# Designing a minibinder against an ArsR family regulator

The target is an ArsR family transcriptional regulator from an unclassified Brevundimonas, a member of a family of DNA-binding proteins.

Target sequence: MDQDAAITAFGALATPSRVDILRLLATQAPPEGLKSGEIARRLNVQQNTLSTQLMMLSHARLVLHRREGRSIFYRLDRENLRALADFILVDCGGGSVEAKRRRAA

The starting design is a 90-residue minibinder built from three helices.

Starting binder sequence: SEEARELRRATRALLRKVRRAVREAERRADRAGSAEELERILEEMSEVEAMLWIVYYLYREELENAEEFERVLRRIDRFQERLERRIAEQ

In silico complex, binder last:
Amino acid sequence: MDQDAAITAFGALATPSRVDILRLLATQAPPEGLKSGEIARRLNVQQNTLSTQLMMLSHARLVLHRREGRSIFYRLDRENLRALADFILVDCGGGSVEAKRRRAA
Amino acid sequence: SEEARELRRATRALLRKVRRAVREAERRADRAGSAEELERILEEMSEVEAMLWIVYYLYREELENAEEFERVLRRIDRFQERLERRIAEQ
């Protein structure tokens, strides 16, 4: 993951309600995700406000969505979140767990 | 294994950095004179929380120090609740 992608992701997460959405999806969503109305209900927020937050999270590649009929299901972008976690550990550890593995390969 | 040892080292470094950031933010909040300053601190803590939580969530089965992550995450949650209350009082 490049630095610009990480900066975009962290910029999106400088808003507590967006972190709450990620944590909800991580801990309470089935593999197919949750409908936006269900997310709004569980977080007790208005659906139009939530739609904006989910759009920003999708743009930052933190959530994925899938249309199924008249519903949109949202789930974590786990692949990108794993890449972000590895980026964080490289930046904080000074010893690049991910970079060392890539260079050694 | 070497990979496990490096994960332990990197996560301990992350925890040290996060704890320092939280302490500094708490001190800034104690001295804050405006809701705008408190909002900036809240945004910074949201980002710090996200970094810690993402690593915790993705590596939770491999972490030897998962309880330490959980304690720091709870500290951040409580601090954010205090900030939100102070902002709302304005």
């Amino acid at each position: 993951m490049d630095q610009d992608a990480a900066i975009t992701a962290f910029g999106a997460l400088a808003t507590p309600s967006r972190v709450d959405i990620l944590r909800l999806l991580a801990t309470q969503a089935p593999p197919e995700g949750l409908k936006s109305g269900e997310i709004a209900r569980r977080l007790n927020v208005q659906q139009n406000t939530l739609s904006t937050q989910l759009m920003m999270l999708s743009h930052a590649r933190l959530v994925l969505h899938r249309r199924e009929g008249r519903s949109i299901f949202y789930r974590l972008d786990r692949e990108n979140l794993r890449a972000l976690a590895d980026f964080i550990l490289v930046d904080c550890g000074g010893g690049s767990v991910e970079a060392k593995r890539r260079r050694a390969a | 294994s070497e990979e496990a040892r490096e994960l332990r080292r990197a996560t301990r470094a992350l925890l040290r950095k996060v704890r320092r950031a939280v302490r500094e933010a708490e001190r800034r909040a104690d001295r804050a004179g405006s809701a705008e300053e408190l909002e900036r601190i809240l945004e910074e803590m949201s980002e710090v929380e996200a970094m810690l939580w993402i690593v915790y969530y993705l590596y939770r089965e491999e972490l030897e120090n998962a309880e330490e992550f959980e304690r720091v995450l709870r500290r951040i949650d409580r601090f954010q609740e205090r900030l939100e209350r102070r902002i709302a009082e304005q």

Helix 2 carries most of the interface. Its M51, I54, V55 and Y59 meet a largely greasy target surface that includes F10, A85, I88 and L89. At one end, binder W53 sits against target L22, R23 and A26; at the other, binder L42 and S46 meet P16. Helix 1 adds L14 and K17 near C92, while helix 3 contributes D77, which forms a salt bridge with R23.

All structures and outcomes here are computed, not measured: each verdict is a forecast drawn from how a modeled interface scores. Every variant is compared with the current lead, which at first is the starting design.

## 1. Positions 7, 51 and 54

What if helix 1 takes L to M at position 7, while helix 2 takes M to Y at position 51 and I to A at position 54? In the current lead, L7 only grazes target L89, M51 touches F10 and I88, and I54 touches L81 and A85.

The variant underperforms the current lead in silico by a wide margin, so the lead stays. The model no longer places the binder with confidence, leaving no new contacts to read. Alanine's smaller side chain may leave I54's site underfilled, but the three changes can't be separated.

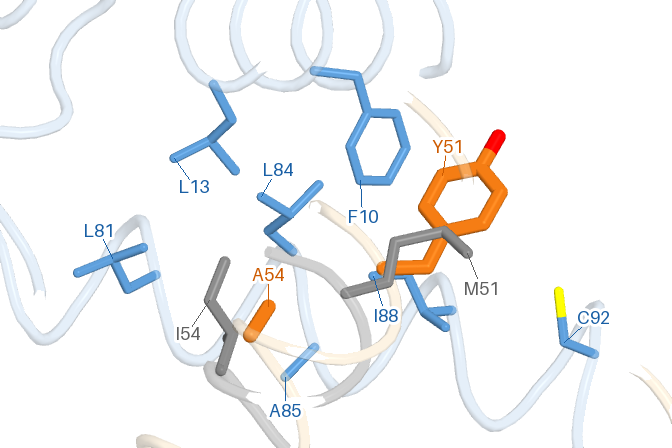
Changes I54A and M51Y near target F10, L81, A85 and I88, with old side chains gray, new ones orange and target residues blue. The close-ups each come from a single predicted structure, whose polar contacts are dashed; the text counts only contacts that most of the models share.

## 2. Position 80

Can a positive charge help on helix 3? The change is Q to K at position 80, where Q80 makes only slight contact with target P16.

This variant is predicted to weaken binding, and the current lead is kept. K80 touches P16 as lightly as before, and binder S46 loses its hydrogen bond to the backbone of L13. Proline offers lysine's charge no partner, which may be part of the reason.

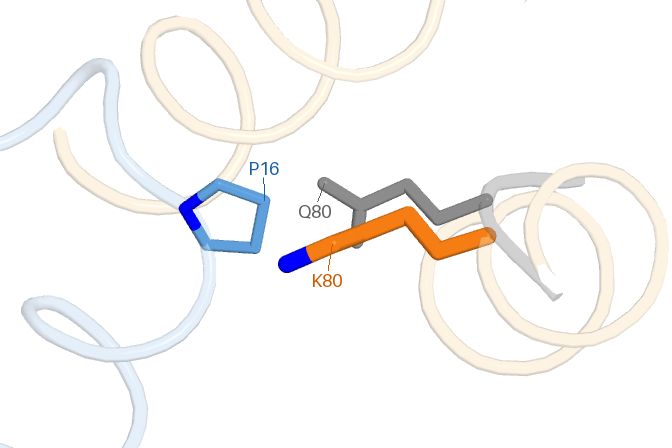
Change Q80K beside target P16.

## 3. Positions 14, 49 and 57

How does the interface take L to I at position 14, E to R at position 49 and Y to R at position 57? L14 touches target I88 and C92, E49 forms a salt bridge with R23, and Y57 contacts A26, L76 and R78, with a hydrogen bond to R78.

The predicted loss of binding is large, and the lead doesn't change. No reliable pose remains. Both new arginines would sit near target arginines, so repulsion between like charges is a plausible contributor.

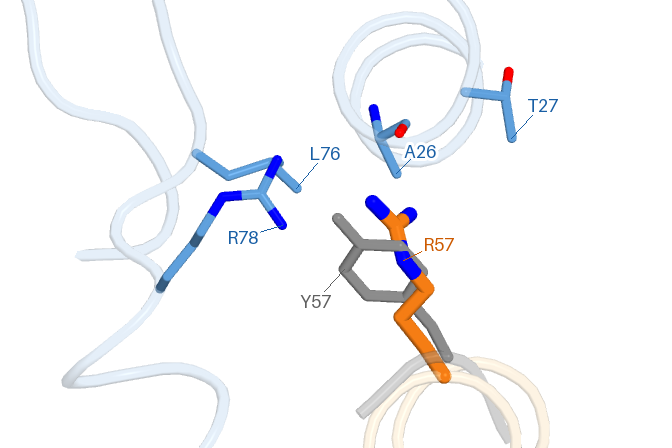
Change Y57R laid onto the earlier design's pose, near target A26, L76 and R78.

## 4. Positions 42, 58 and 62

Could reshaping three helix 2 side chains improve the fit? The changes are L to I at position 42, L to A at position 58 and E to D at position 62. L42 rests against target P16, L58 covers L81 and R82, and E62 lies close to R82 with little contact.

Again the variant falls far behind the current lead in silico, and it is set aside. D62 gains a salt bridge with R82, and A58 still reaches L81 and R82, with its backbone hydrogen-bonding to R82. But I42 has no steady contact, and S46 loses its contacts with A14 and P16 and its bond to the L13 backbone. The new salt bridge apparently doesn't make up for losses around P16.

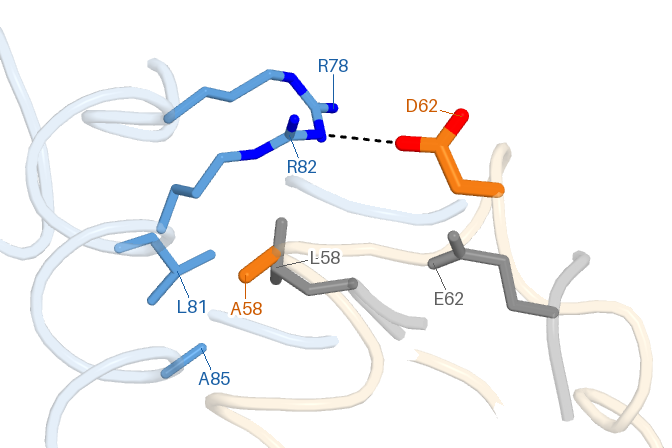
Changes L58A and E62D near target L81, R82 and A85.

## 5. Position 51

Does a greasy side chain of similar size do the same job? Here the only change is M to L at position 51, where M51 touches target F10 and I88.

Leucine is predicted to weaken binding, so methionine stays. L51 keeps both contacts, though binder Y59 loses its contact with A85. The two side chains differ in shape, and that may matter here, but the contacts give only a partial explanation.

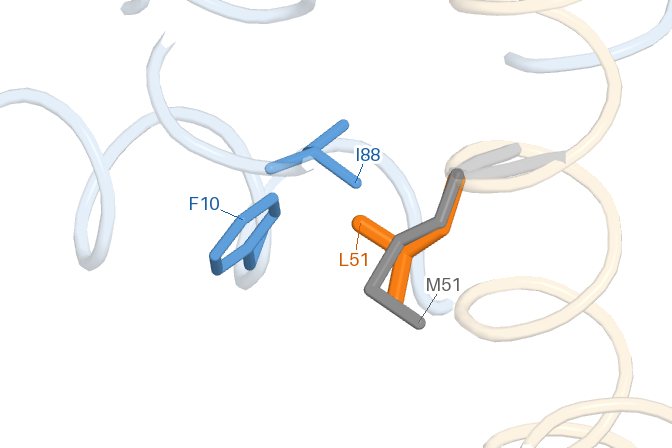
Change M51L between target F10 and I88.

## 6. Position 14

How much does helix 1 depend on its leucine? This variant makes one change, L to T at position 14, where L14 contacts target I88 and C92.

It performs about level with the current lead in silico, which isn't enough to replace it. T14 keeps C92 but gives up I88. Binder I54 picks up I88, while V55 loses A85. The smaller, more polar threonine seems tolerable here, perhaps because I54 compensates.

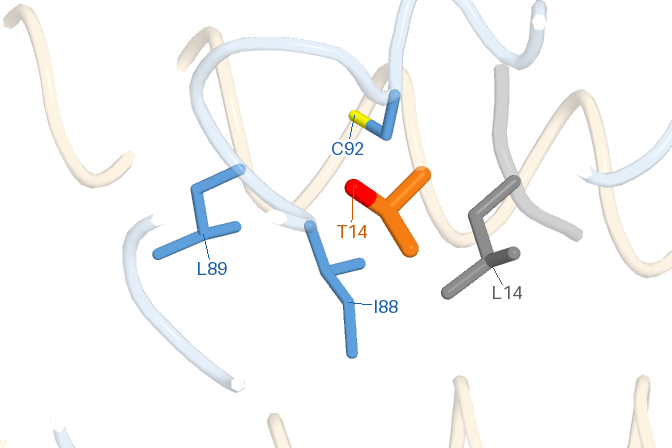
Change L14T near target I88, L89 and C92.

## 7. Positions 10, 57 and 58

What follows from A to Q at position 10, Y to D at position 57 and L to V at position 58? A10 touches target L89, Y57 contacts A26, L76 and R78 and hydrogen-bonds to R78, and L58 covers L81 and R82.

This variant outperforms the current lead in silico and becomes the new lead, carrying all three changes forward. Q10 still meets L89, D57 forms a salt bridge with R78, and V58 reaches A85 as well as L81 and R82. Binder I54 also gains L84 and I88. Opposite charges at D57 and R78 may help, but this trial alone can't assign the credit.

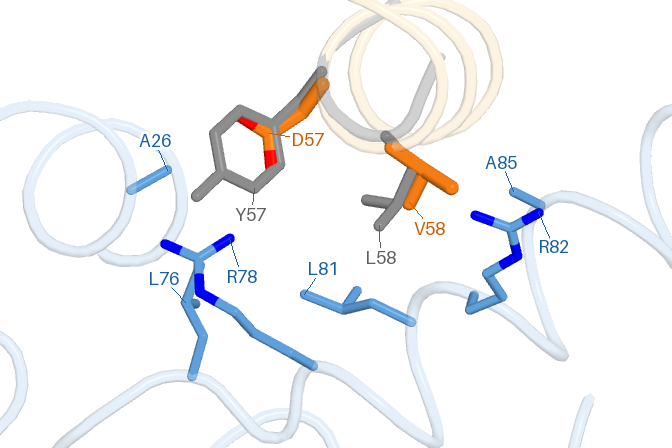
Changes L58V and Y57D near target L76, R78, L81, R82 and A85.

## 8. Position 43

Would a greasy residue suit the edge of helix 2? The change is E to L at position 43, where E43 has only a faint contact with target A14.

Predicted binding weakens, and glutamate is retained. L43 comes near A14, T15 and P16, but only lightly. Nothing in these contacts accounts for the drop.

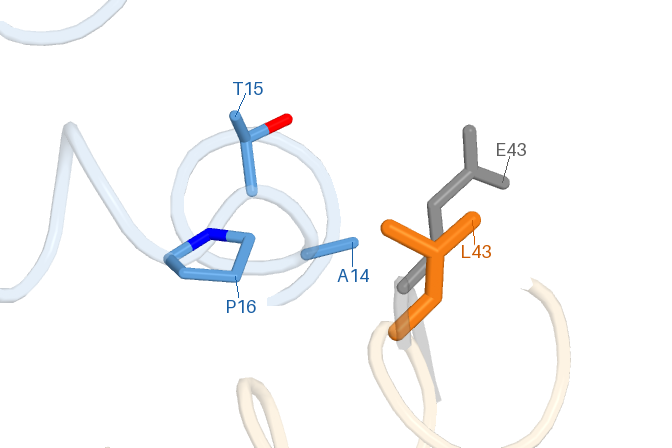
Change E43L near target A14, T15 and P16.

## 9. Position 80 again

What does a greasy side chain do on helix 3? Q80 still only skims target P16, and this variant makes the single change Q to I at position 80.

It is predicted to strengthen binding, and it becomes the new lead. I80 now sits firmly against P16. Both side chains are nonpolar, which probably favors the pairing over glutamine or the lysine tried earlier.

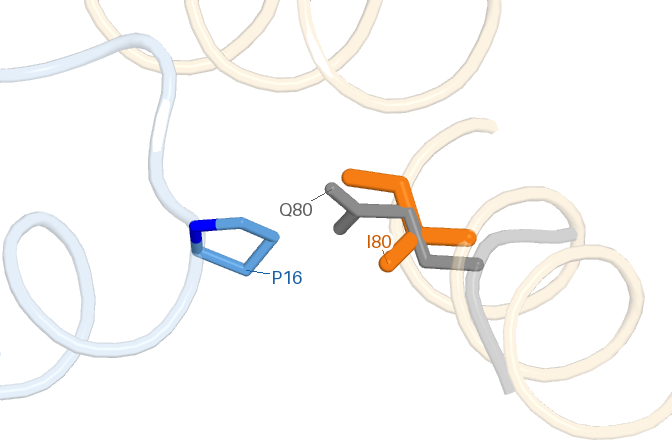
Change Q80I against target P16.

## 10. Positions 7, 10 and 11

Is there room for bulk along helix 1? The changes are L to V at position 7, Q to W at position 10 and T to F at position 11. Q10 contacts target L89, while L7 and T11 only brush it.

In silico, the variant underperforms by a large margin, and the lead remains in place. Its pose can't be trusted, so no contacts explain the result. Two large aromatic side chains may crowd the area around L89, though V7 can't be ruled out as a cause.

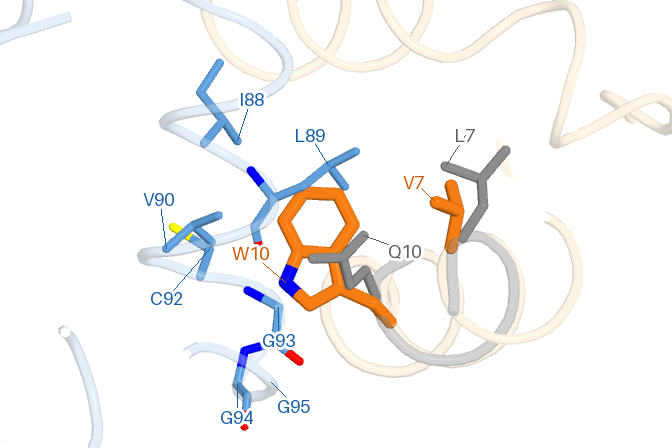
Changes Q10W and L7V laid onto the earlier design's pose, near target L89, C92 and G93.

## 11. Positions 14, 53 and 58

Can the interface absorb L to R at position 14, W to K at position 53 and V to M at position 58? L14 touches target I88 and C92, W53 covers L22, R23 and A26, and V58 meets L81, R82 and A85.

A steep loss of binding is predicted, and the current lead survives. The model finds no dependable placement. Putting positive charge at greasy contacts, with K53 also near R23, is a likely problem, but the changes weren't tested separately.

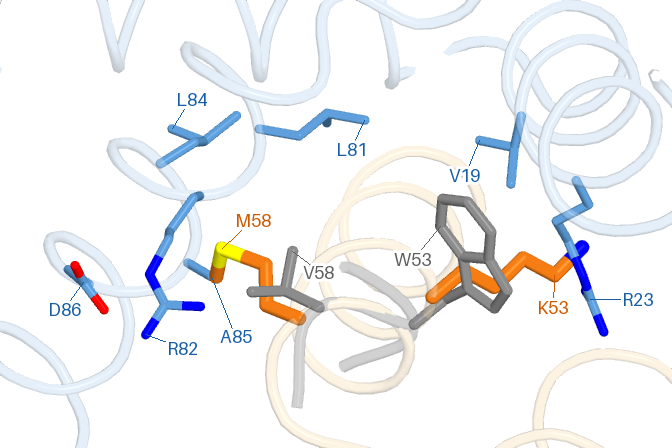
Changes V58M and W53K laid onto the earlier design's pose, near target R23, L81, R82 and A85.

## 12. Position 10

Does the glutamine at position 10 matter? This variant changes only Q to A, restoring the starting residue at a site that touches target L89.

The computed result is essentially unchanged, so the lead keeps Q10. A10 also meets L89. Little at this site seems to depend on the glutamine's polar group.

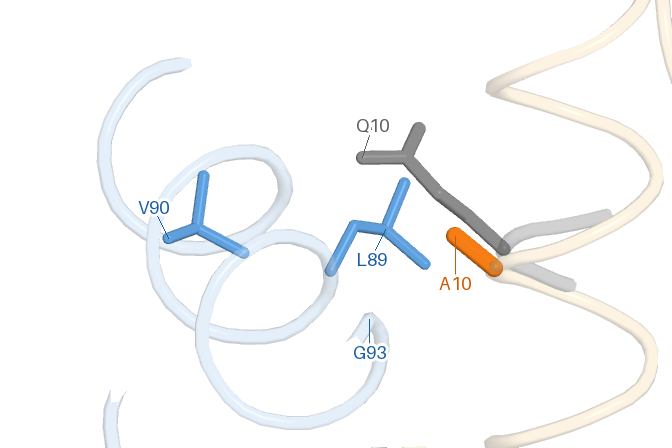
Change Q10A near target L89, V90 and G93.

## 13. Positions 47, 57 and 59

How exacting are three polar or aromatic sites on helix 2? The changes are E to Q at position 47, D to E at position 57 and Y to I at position 59. E47 contacts target F10 and A14, D57 has its salt bridge with R78, and Y59 touches R82, A85 and L89 and hydrogen-bonds to D86.

The variant is predicted to bind far more weakly, and it isn't adopted. Without a confident pose, the new contacts are unknown. Isoleucine can't supply the side-chain hydrogen bond that Y59 makes to D86, which may contribute.

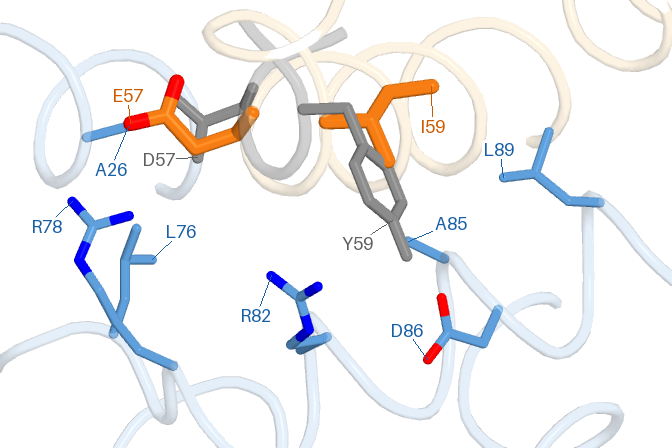
Changes Y59I and D57E laid onto the earlier design's pose, near target R78, R82, D86 and L89.

## 14. Positions 14, 17 and 43

What if the shape changes but much of the chemistry stays? The changes are L to I at position 14, K to R at position 17 and E to L at position 43. L14 contacts target I88 and C92, K17 touches C92 and hydrogen-bonds to its backbone, and E43 hardly meets A14.

This one trails the current lead badly in silico, and the lead holds. Yet I14 keeps its contacts and adds L89, R17 keeps both of K17's interactions, and L43 still only grazes A14. Binder V55 loses A85, but the contacts don't explain so large a drop.

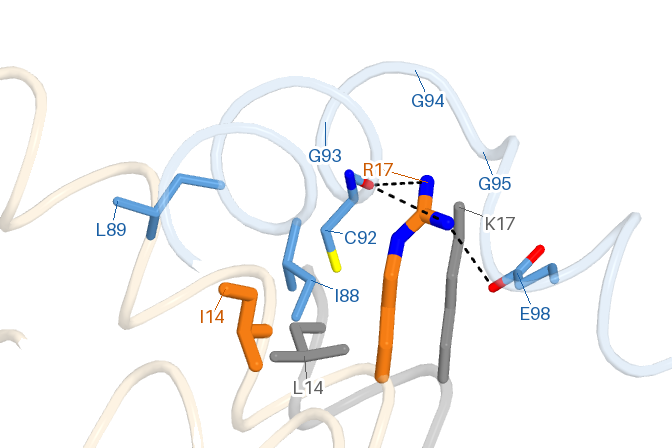
Changes K17R and L14I near target I88, L89 and C92.

## 15. Position 57

Charge or aromatic surface opposite R78? The single change is D to F at position 57, replacing the residue that forms a salt bridge with target R78.

Neither version is clearly ahead in the predictions, and the lead keeps D57. F57 gives up the salt bridge but contacts A26, L76 and L81. Greasy contact may offset the lost charge pairing.

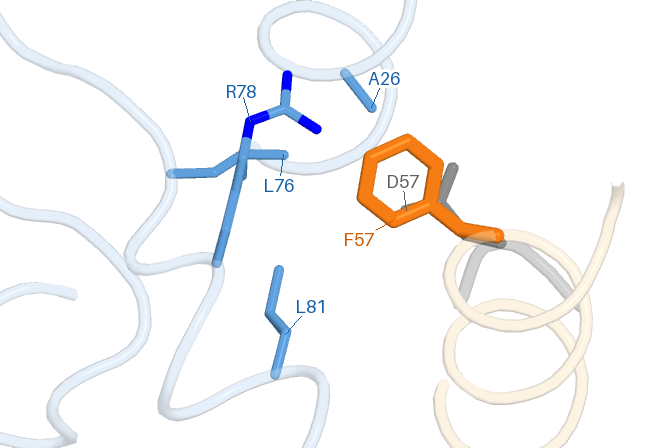
Change D57F near target A26, L76, R78 and L81.

## 16. Positions 43, 46 and 54

How does the center of helix 2 respond to E to D at position 43, S to T at position 46 and I to S at position 54? E43 is marginal, near target A14. S46 contacts A14, T15 and P16 and hydrogen-bonds to the backbone of L13 and T15, while I54 touches L81, L84, A85 and I88.

Predicted binding drops sharply, and the lead is unchanged. The binder shifts on the target: T46 loses its earlier contacts, S54 keeps only L81 and L84, and binder L42 and K17 lose P16 and C92. Serine is smaller and more polar than isoleucine, a poor match for this greasy patch, though the changes came together.

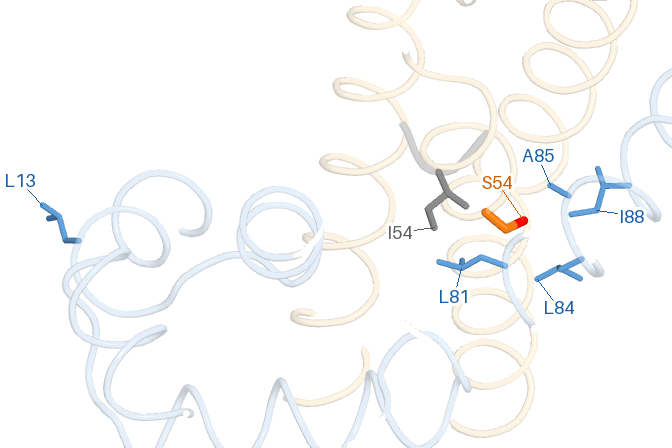
Change I54S near target L81, L84, A85 and I88.

## The final design

The best design overall is the lead set at position 80, with Q10, D57, V58 and I80. It outperforms the starting design in silico, and its modeled interface is confident.

Final binder sequence: SEEARELRRQTRALLRKVRRAVREAERRADRAGSAEELERILEEMSEVEAMLWIVYDVYREELENAEEFERVLRRIDRFIERLERRIAEQ

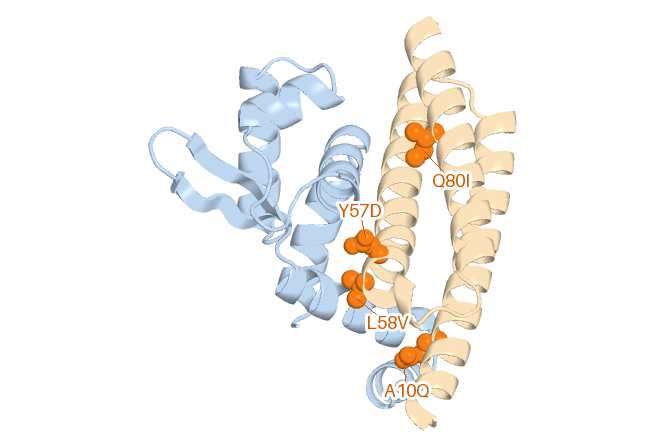
The whole final complex, with the target pale blue, the binder pale orange and side chains that differ from the start shown as orange spheres.

## What this target wants from a binder

The predictions favor a greasy core on helix 2. M51 serves F10 and I88, and leucine alone does worse there. I54 and V55 cover the surface around A85 and I88; alanine and serine at position 54 appear only in variants that fall far behind, so the case for isoleucine is suggestive. Position 58 suits valine in the final design, though its own effect was never isolated.

Near P16, the clearest lesson is at position 80: isoleucine is favored over glutamine, and lysine is disfavored. S46 is worth keeping for its contacts with the 13–16 stretch, and L42 for P16, though neither was tested alone. Extra grease isn't always welcome, since leucine at position 43 does worse on its own.

Around the target's arginines, acidic or aromatic partners look sensible. E49 and D77 pair with R23, as D57 does with R78, while W53 lies against R23. Phenylalanine does about as well as aspartate at position 57. Positive charge at positions 49, 53 or 57 is best avoided, although it was tried only alongside other changes. Y59 bonds with D86 and is a reasonable residue to keep.

Helix 1 is more forgiving in places: position 10 accepts alanine or glutamine, and position 14 accepts leucine or threonine, with little predicted difference. Bulky aromatics at positions 10 and 11, or arginine at position 14, appear only in variants that fare much worse.